The target, the bacterial UPF0301 protein BT_1078: MNIDSDIFKIQSNNVLPSRGKILISEPFLRDATFGRSVVLLIDHTEEGSMGLIINKQLPIFVNDIIKEFKYIENIPLYKGGPIATDTLFYLHTLADIPGAIPISKGLYLNGDFDEIKKYILQGNKVDRYIRFFLGYSGWESEQLSTELKENTWLVSKEENAYLMNGDTKDMWKQALEKLGSKYETWSRFPQVPTFN

The starting binder, a nanobody: QVQLVESGGGLVQAGGSLRLSCTASGRTSSIMTSAWFRQAPGKEREFLATVNWSDGATYYMDSVKGRFTISRDKGKNTVYLQMDSLKPEDTAVYYCTATLLFNINNQYWGQGTQVTVSS

The predicted pose of the binder on its target:
Amino acid sequence: MNIDSDIFKIQSNNVLPSRGKILISEPFLRDATFGRSVVLLIDHTEEGSMGLIINKQLPIFVNDIIKEFKYIENIPLYKGGPIATDTLFYLHTLADIPGAIPISKGLYLNGDFDEIKKYILQGNKVDRYIRFFLGYSGWESEQLSTELKENTWLVSKEENAYLMNGDTKDMWKQALEKLGSKYETWSRFPQVPTFN
Amino acid sequence: QVQLVESGGGLVQAGGSLRLSCTASGRTSSIMTSAWFRQAPGKEREFLATVNWSDGATYYMDSVKGRFTISRDKGKNTVYLQMDSLKPEDTAVYYCTATLLFNINNQYWGQGTQVTVSS
Repeated sequence: MNIDSDIFKIQSNNVLPSRGKILISEPFLRDATFGRSVVLLIDHTEEGSMGLIINKQLPIFVNDIIKEFKYIENIPLYKGGPIATDTLFYLHTLADIPGAIPISKGLYLNGDFDEIKKYILQGNKVDRYIRFFLGYSGWESEQLSTELKENTWLVSKEENAYLMNGDTKDMWKQALEKLGSKYETWSRFPQVPTFN
Repeated sequence: QVQLVESGGGLVQAGGSLRLSCTASGRTSSIMTSAWFRQAPGKEREFLATVNWSDGATYYMDSVKGRFTISRDKGKNTVYLQMDSLKPEDTAVYYCTATLLFNINNQYWGQGTQVTVSS
């Protein structure tokens, strides 16, 4: 009897990347930044891809860098990636934000930050409406396609309710479980510590 | 390293339509998004709409939703603004912009094209 080794084989799901889809790291990736990450693609072109890691919360809040928010309930801040880590990115579902970039239906990136601040300072709900990130993730030209061939990532499309959920602790596991029983098995593997 | 040239502006009567074009040259394969802005005399520049080049996804300000349509043709390196049901209040210089992948905080701007809507 040959043991079917498919459940242990780390293999990409052959879904093509595009803006608004997520990348889900394979369970044994030993990268300090991308290990067990979920990355939202904000664009994918022949010149490369940009993404935001959406499940890696920083130990500081937006309130620590935007002093106008001193008296606002703490707003979580995430590491979007290792590039331009001094630059704030914001993912949101708000209408009428000048210059916002469409990511998918009902989901937008950036736009006029004064309008974002006004929305928050007026006492409007932030959780599930706006998420903040420092830095972004980048792939040059053919780099993402190469990583897919090397089985580094699964690709999936998720609803805005998942992407904008402030409870990010289990996002990687949840994304795998939604893809089916093979990938659900991967979500139960123990995580190996990474070294810097 | 991207140049943008608007065209299609002119004089039109209220209720009429115009289609603006913005042709890109240079490093056009790096364009992530294009947008349209306008500036009326004595007013601040106003954002109207954005289109993503990869799949044509759009975002509109409520003030123009339903009357204006942004689109793009990757084969011609051109973005369009179809303006319908024009009003005298739409009189402005119209500018197209482009934003490049990996440099989304910097925009390239065209010279603008005048649109005048007569009553």

The site comprised target strand residues, including D43, M50, F89 and I101, and loop residues such as R19, E47 and Y136. The binder's CDR1 lay against E47, D43 and I101, its CDR2 reached R19 and P102, and its CDR3 covered the nonpolar surface around M50. Binder framework residues met the target's D96–G99 loop.

Every binding outcome here was judged from predicted structures, and nothing was measured. Numbering is sequential along each chain, not by an antibody scheme. Each variant changed the binder and was compared with the parent sequence, the best design up to that point.

## Variant 1

N52->H in CDR2 was predicted to strengthen binding. Asparagine had simply rested against target R19. Histidine hydrogen-bonded to R19 and to the backbone of target P102, touching both residues, while CDR3 gained contacts too. The ring, which can donate and accept hydrogen bonds, probably suited the gap between them. This variant became the parent sequence.

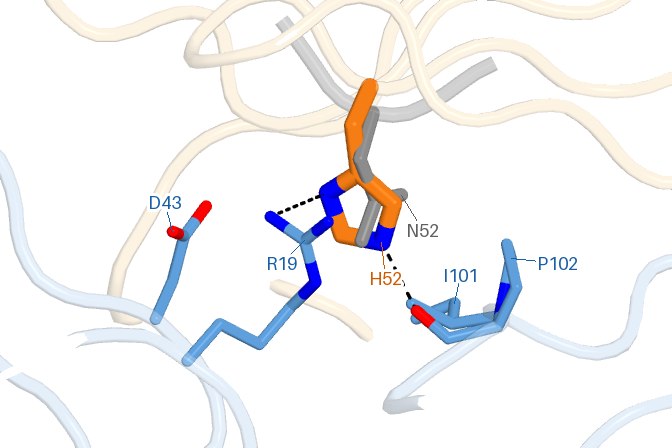
N52->H near R19 and P102, with the old side chain gray, the new one orange and target residues blue. These views use one predicted model apiece and draw its polar contacts as dashes; a bond that most other predictions lack is treated as absent in the text.

## Variant 2

With F102->R in CDR3, computed binding went down sharply. Phenylalanine had lain across target G48, S49, M50 and Y136. Arginine kept Y136 but left the others, reaching toward target E140 and the W139 backbone. These polar contacts apparently could not replace a flat, nonpolar ring, and F102 was retained.

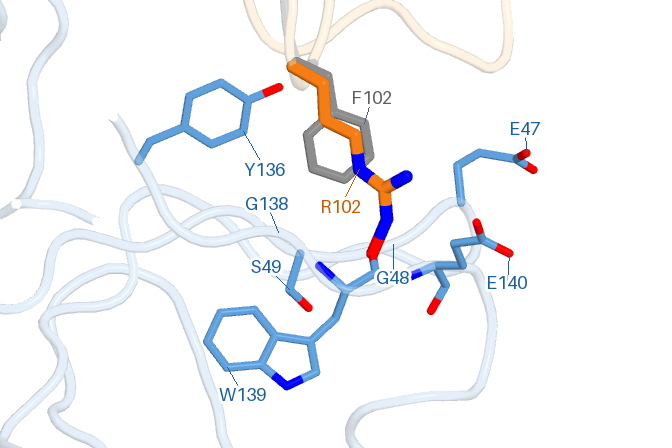
F102->R among target G48, S49, Y136, W139 and E140.

## Variant 3

M32->R in CDR1 was expected to give a much weaker binder. Methionine had contacted target D43 and I101, whereas the variant could not be placed reliably. Although D43 offered an opposite charge, a long, charged side chain probably fitted poorly beside I101. M32 stayed.

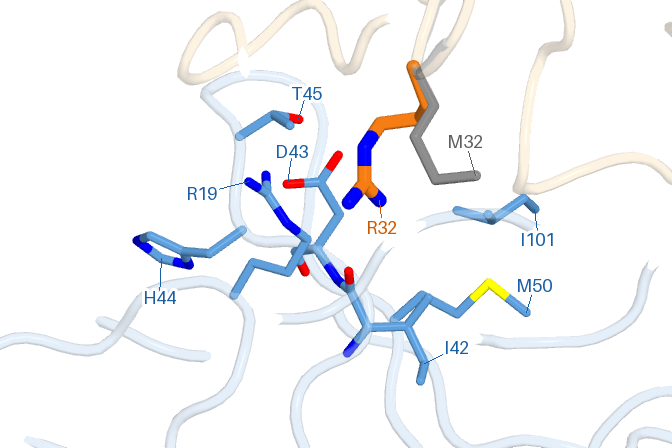
M32->R near target D43 and I101, overlaid on the parent's pose.

## Variant 4

N105->H in CDR3 left predicted binding about the same. Histidine traded a hydrogen bond to target N110 for one to the L88 backbone, and touched T87 and F89. Elsewhere, some contacts with target E47 were lost. Gains and losses may have balanced, and the change was not kept.

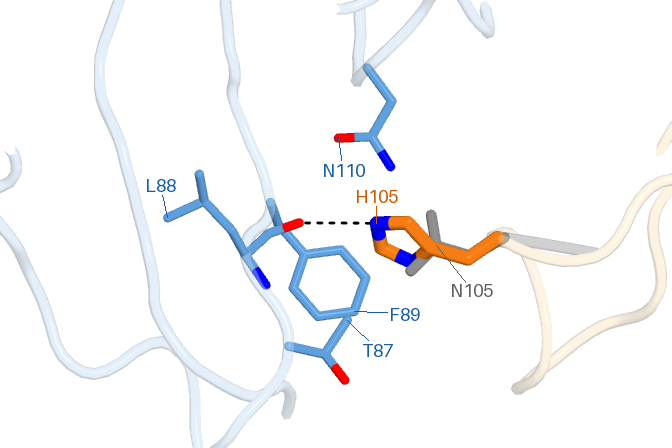
N105->H beside target T87, L88, F89 and N110.

## Variant 5

Combining D55->Y and Y59->W in CDR2 with L101->I and F102->H in CDR3 was predicted to weaken binding greatly. No dependable complex emerged. The changes removed D55's salt bridge to target R19 and the Y59 hydroxyl, the likely partner of the target D96 backbone, and altered both L101 and F102 over target M50. No single change could be blamed, and all were dropped.

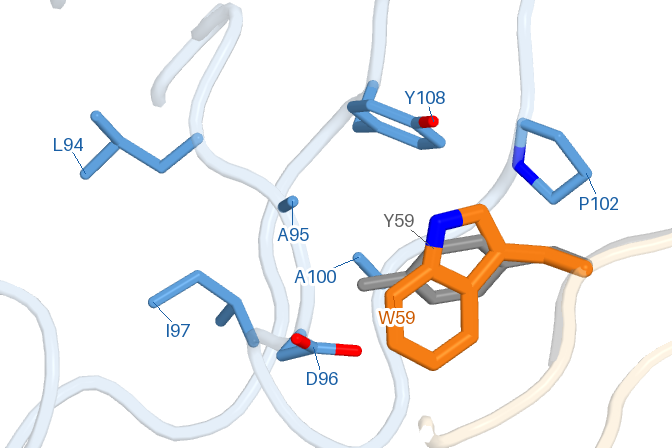
Y59->W near target D96, P102 and Y108, overlaid on the parent's pose.

## Variant 6

After I104->M in CDR3, computed binding was essentially unchanged. Methionine still met target M50, F89 and L109, though no longer I101, and the binder's N105 switched its hydrogen bond from N110 to T87. This hydrophobic patch seemed to tolerate different nonpolar shapes. The parent sequence stood.

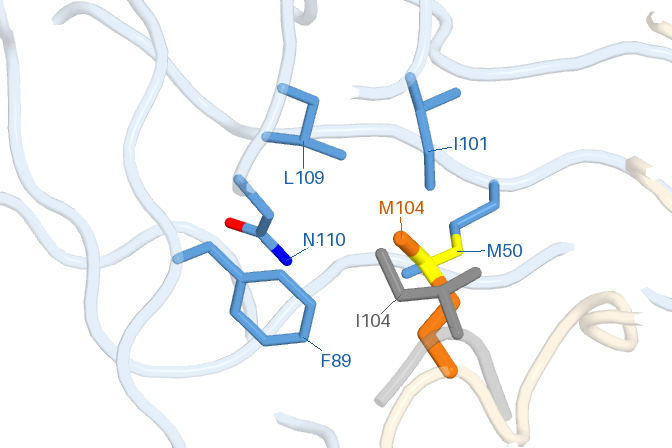
I104->M against target M50, F89, I101 and L109.

## Variant 7

The CDR2 change T50->R was predicted to make the nanobody bind far more weakly. Threonine had sat against target P102, and with arginine the binding arrangement was uncertain. There was probably too little room for a long side chain. T50 was kept.

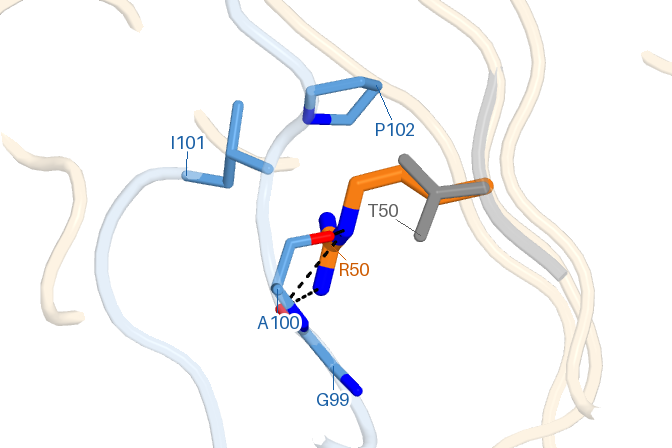
T50->R near target A100, I101 and P102.

## Variant 8

M32->I in CDR1, with T50->M and H52->Q in CDR2, sent computed binding steeply down. The model found no convincing fit. Position 32 gained a branch beside target I101, position 50 grew longer beside P102, and the ring linking R19 to P102 disappeared. Any of these could have mattered, and none was carried forward.

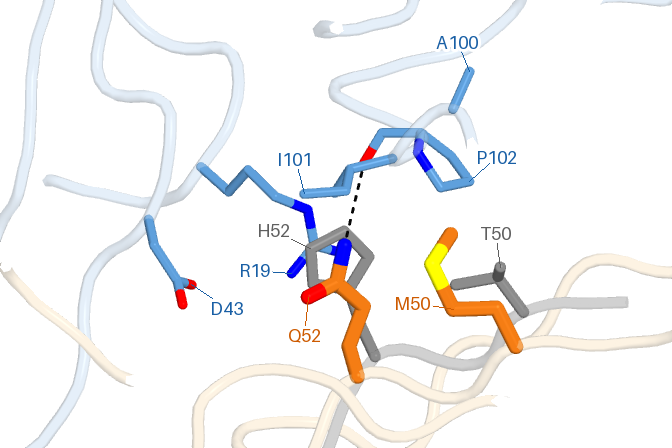
H52->Q and T50->M near target R19, I101 and P102.

## Variant 9

A variant with S30->N in CDR1 and F102->G and N105->D in CDR3 was expected to be a far weaker binder. Its position on the target was unresolved. S30 had only grazed target E47, and N105 had hydrogen-bonded to N110. Losing the F102 ring was a plausible cause, given variant 2, but was not isolated here. The set was discarded.

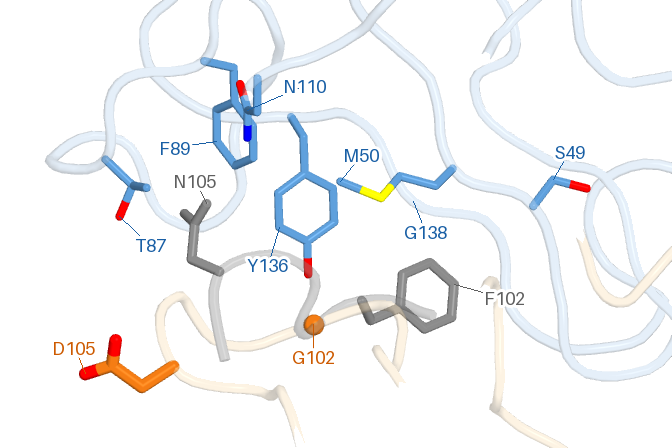
F102->G and N105->D near target M50, N110 and Y136, overlaid on the parent's pose.

## Variant 10

Together, S29->V (CDR1), D55->Y (CDR2), L101->W and F102->I (CDR3) were predicted to weaken binding severely. No trustworthy structure showed the new contacts. Valine lacked the hydroxyl for bonding to target E47, tyrosine lacked the charge for pairing with R19, and the surface facing M50 was reshaped. Their effects could not be separated, and the parent sequence remained.

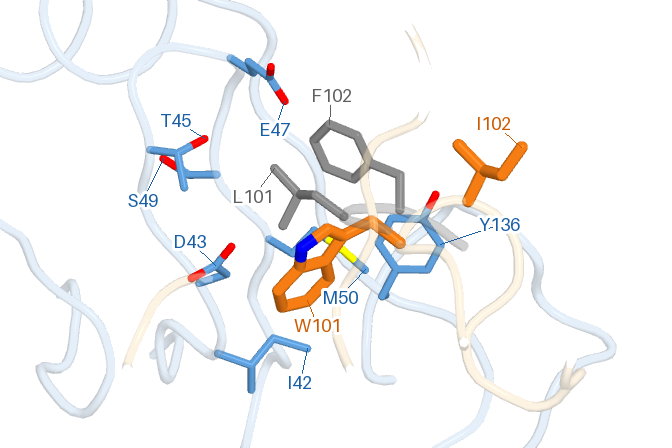
L101->W and F102->I around target E47, M50 and Y136.

## Variant 11

With A57->R in CDR2, the design was predicted to bind much more weakly. Alanine had just brushed target R19, and the variant did not settle into a reliable placement. Repulsion between the two arginines was a likely reason. The change was rejected.

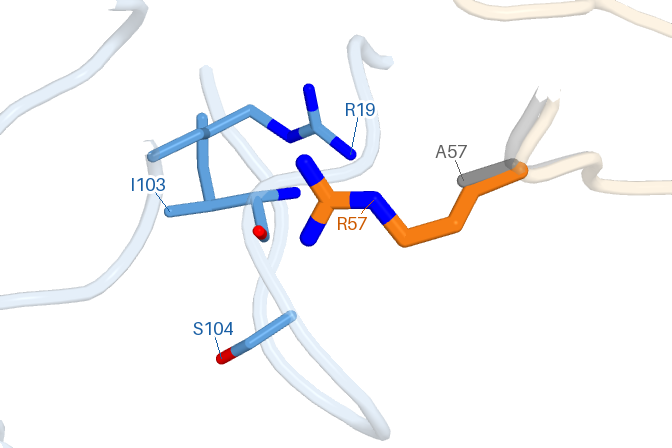
A57->R beside target R19, overlaid on the parent's pose.

## Variant 12

Computed binding went up with T33->V in CDR1 plus S54->T and A57->E in CDR2. Valine made fuller contact with target I101, and glutamate formed a salt bridge with R19. Threonine gave up serine's hydrogen bonds to R19 and D43, lying only lightly against target D43–T45. Charge pairing at position 57 would fit the contrast with variant 11, though no change was tested alone. All three entered the parent sequence.

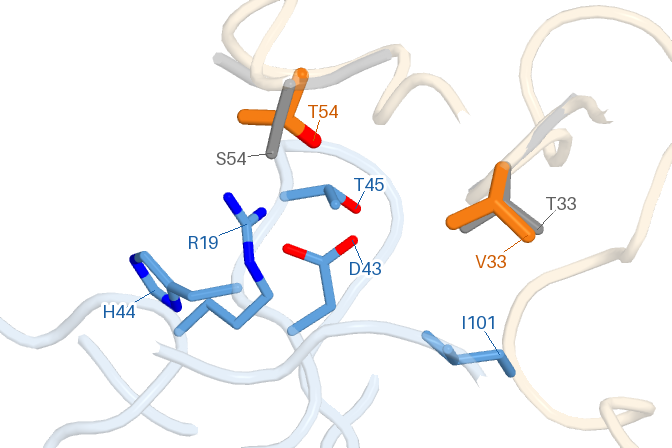
S54->T and T33->V near target R19, D43 and I101.

## Variant 13

F102->S in CDR3 was expected to yield a much weaker binder. Serine lost target G48, S49 and M50 and scarcely reached Y136. A small, polar side chain presumably left uncovered the surface that the ring had buried. F102 stayed.

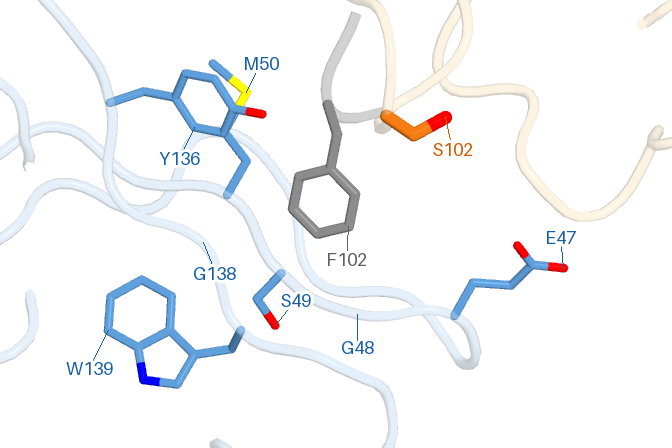
F102->S facing target G48, S49, M50 and Y136.

## Variant 14

M32->L in CDR1, with N103->D, I104->V and Q107->M in CDR3, was predicted to strengthen binding. Leucine kept target D43 and I101, while valine kept M50, F89 and I101 but lost L109. Position 103 still had no stable partner, M107 skimmed target G99, and the binder's L101 regained contact with M50. These small shifts did not clearly explain the gain. The whole set joined the parent sequence.

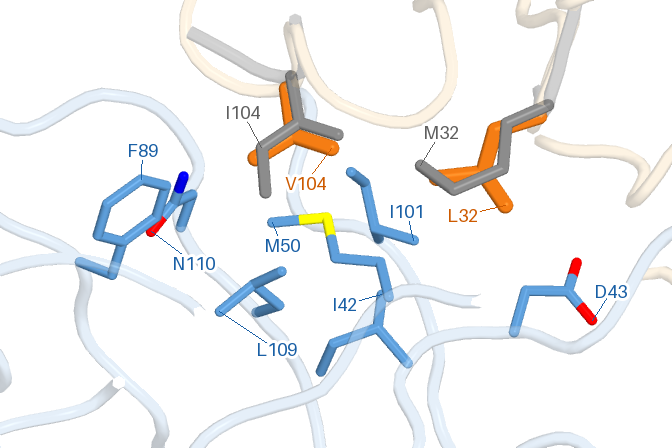
I104->V and M32->L near target D43, M50, F89 and I101.

## Variant 15

L32->V (CDR1), Y59->M (CDR2) and F102->L (CDR3) brought a large fall in computed binding. Valine no longer reached target I101. Methionine kept P102 and Y108 but lost tyrosine's hydrogen bond to the A95 backbone. Leucine kept M50 and Y136 but left G48 and S49. Each substitute was smaller, so thinner coverage may have been responsible. None was adopted.

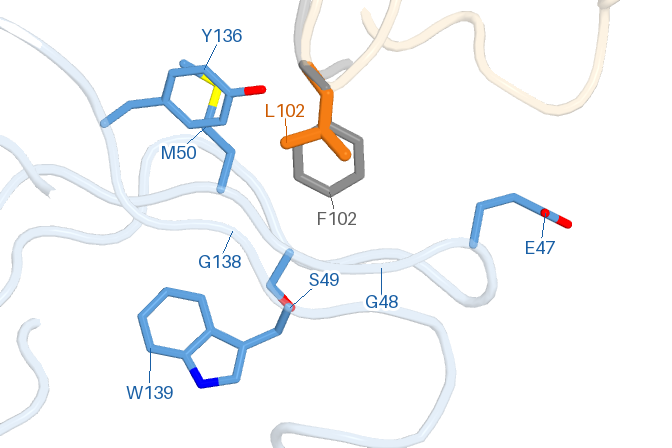
F102->L near target G48, S49, M50 and Y136.

## The final design

Variant 14 was the best overall and was predicted to bind far more tightly than the start, with a confidently modelled interface.

Its sequence: QVQLVESGGGLVQAGGSLRLSCTASGRTSSILVSAWFRQAPGKEREFLATVHWTDGETYYMDSVKGRFTISRDKGKNTVYLQMDSLKPEDTAVYYCTATLLFDVNNMYWGQGTQVTVSS

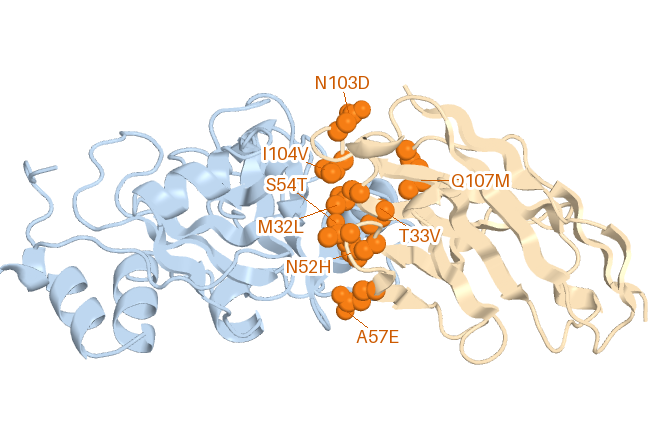
The final complex, with the target pale blue, the binder pale orange and side chains that differ from the start as orange spheres.

## What the target wanted

The predictions favored phenylalanine at binder position 102, spanning target G48, S49, M50 and Y136. Every variant that replaced it fared much worse, including those with no other change. They also favored nonpolar side chains at binder positions 32, 33, 101 and 104, covering target I101, M50 and F89, with some freedom of shape at 104.

Around target R19, the favored designs had histidine at binder position 52 and acidic residues at 55 and 57. They kept a small threonine at 50 against target P102, tyrosine at 59 against P102 and Y108, and serine at 29 bonded to E47, although several of these residues were varied only in combination. The clearest things to avoid, by these predictions, were losing the F102 ring and placing arginine at binder positions 32, 50 or 57.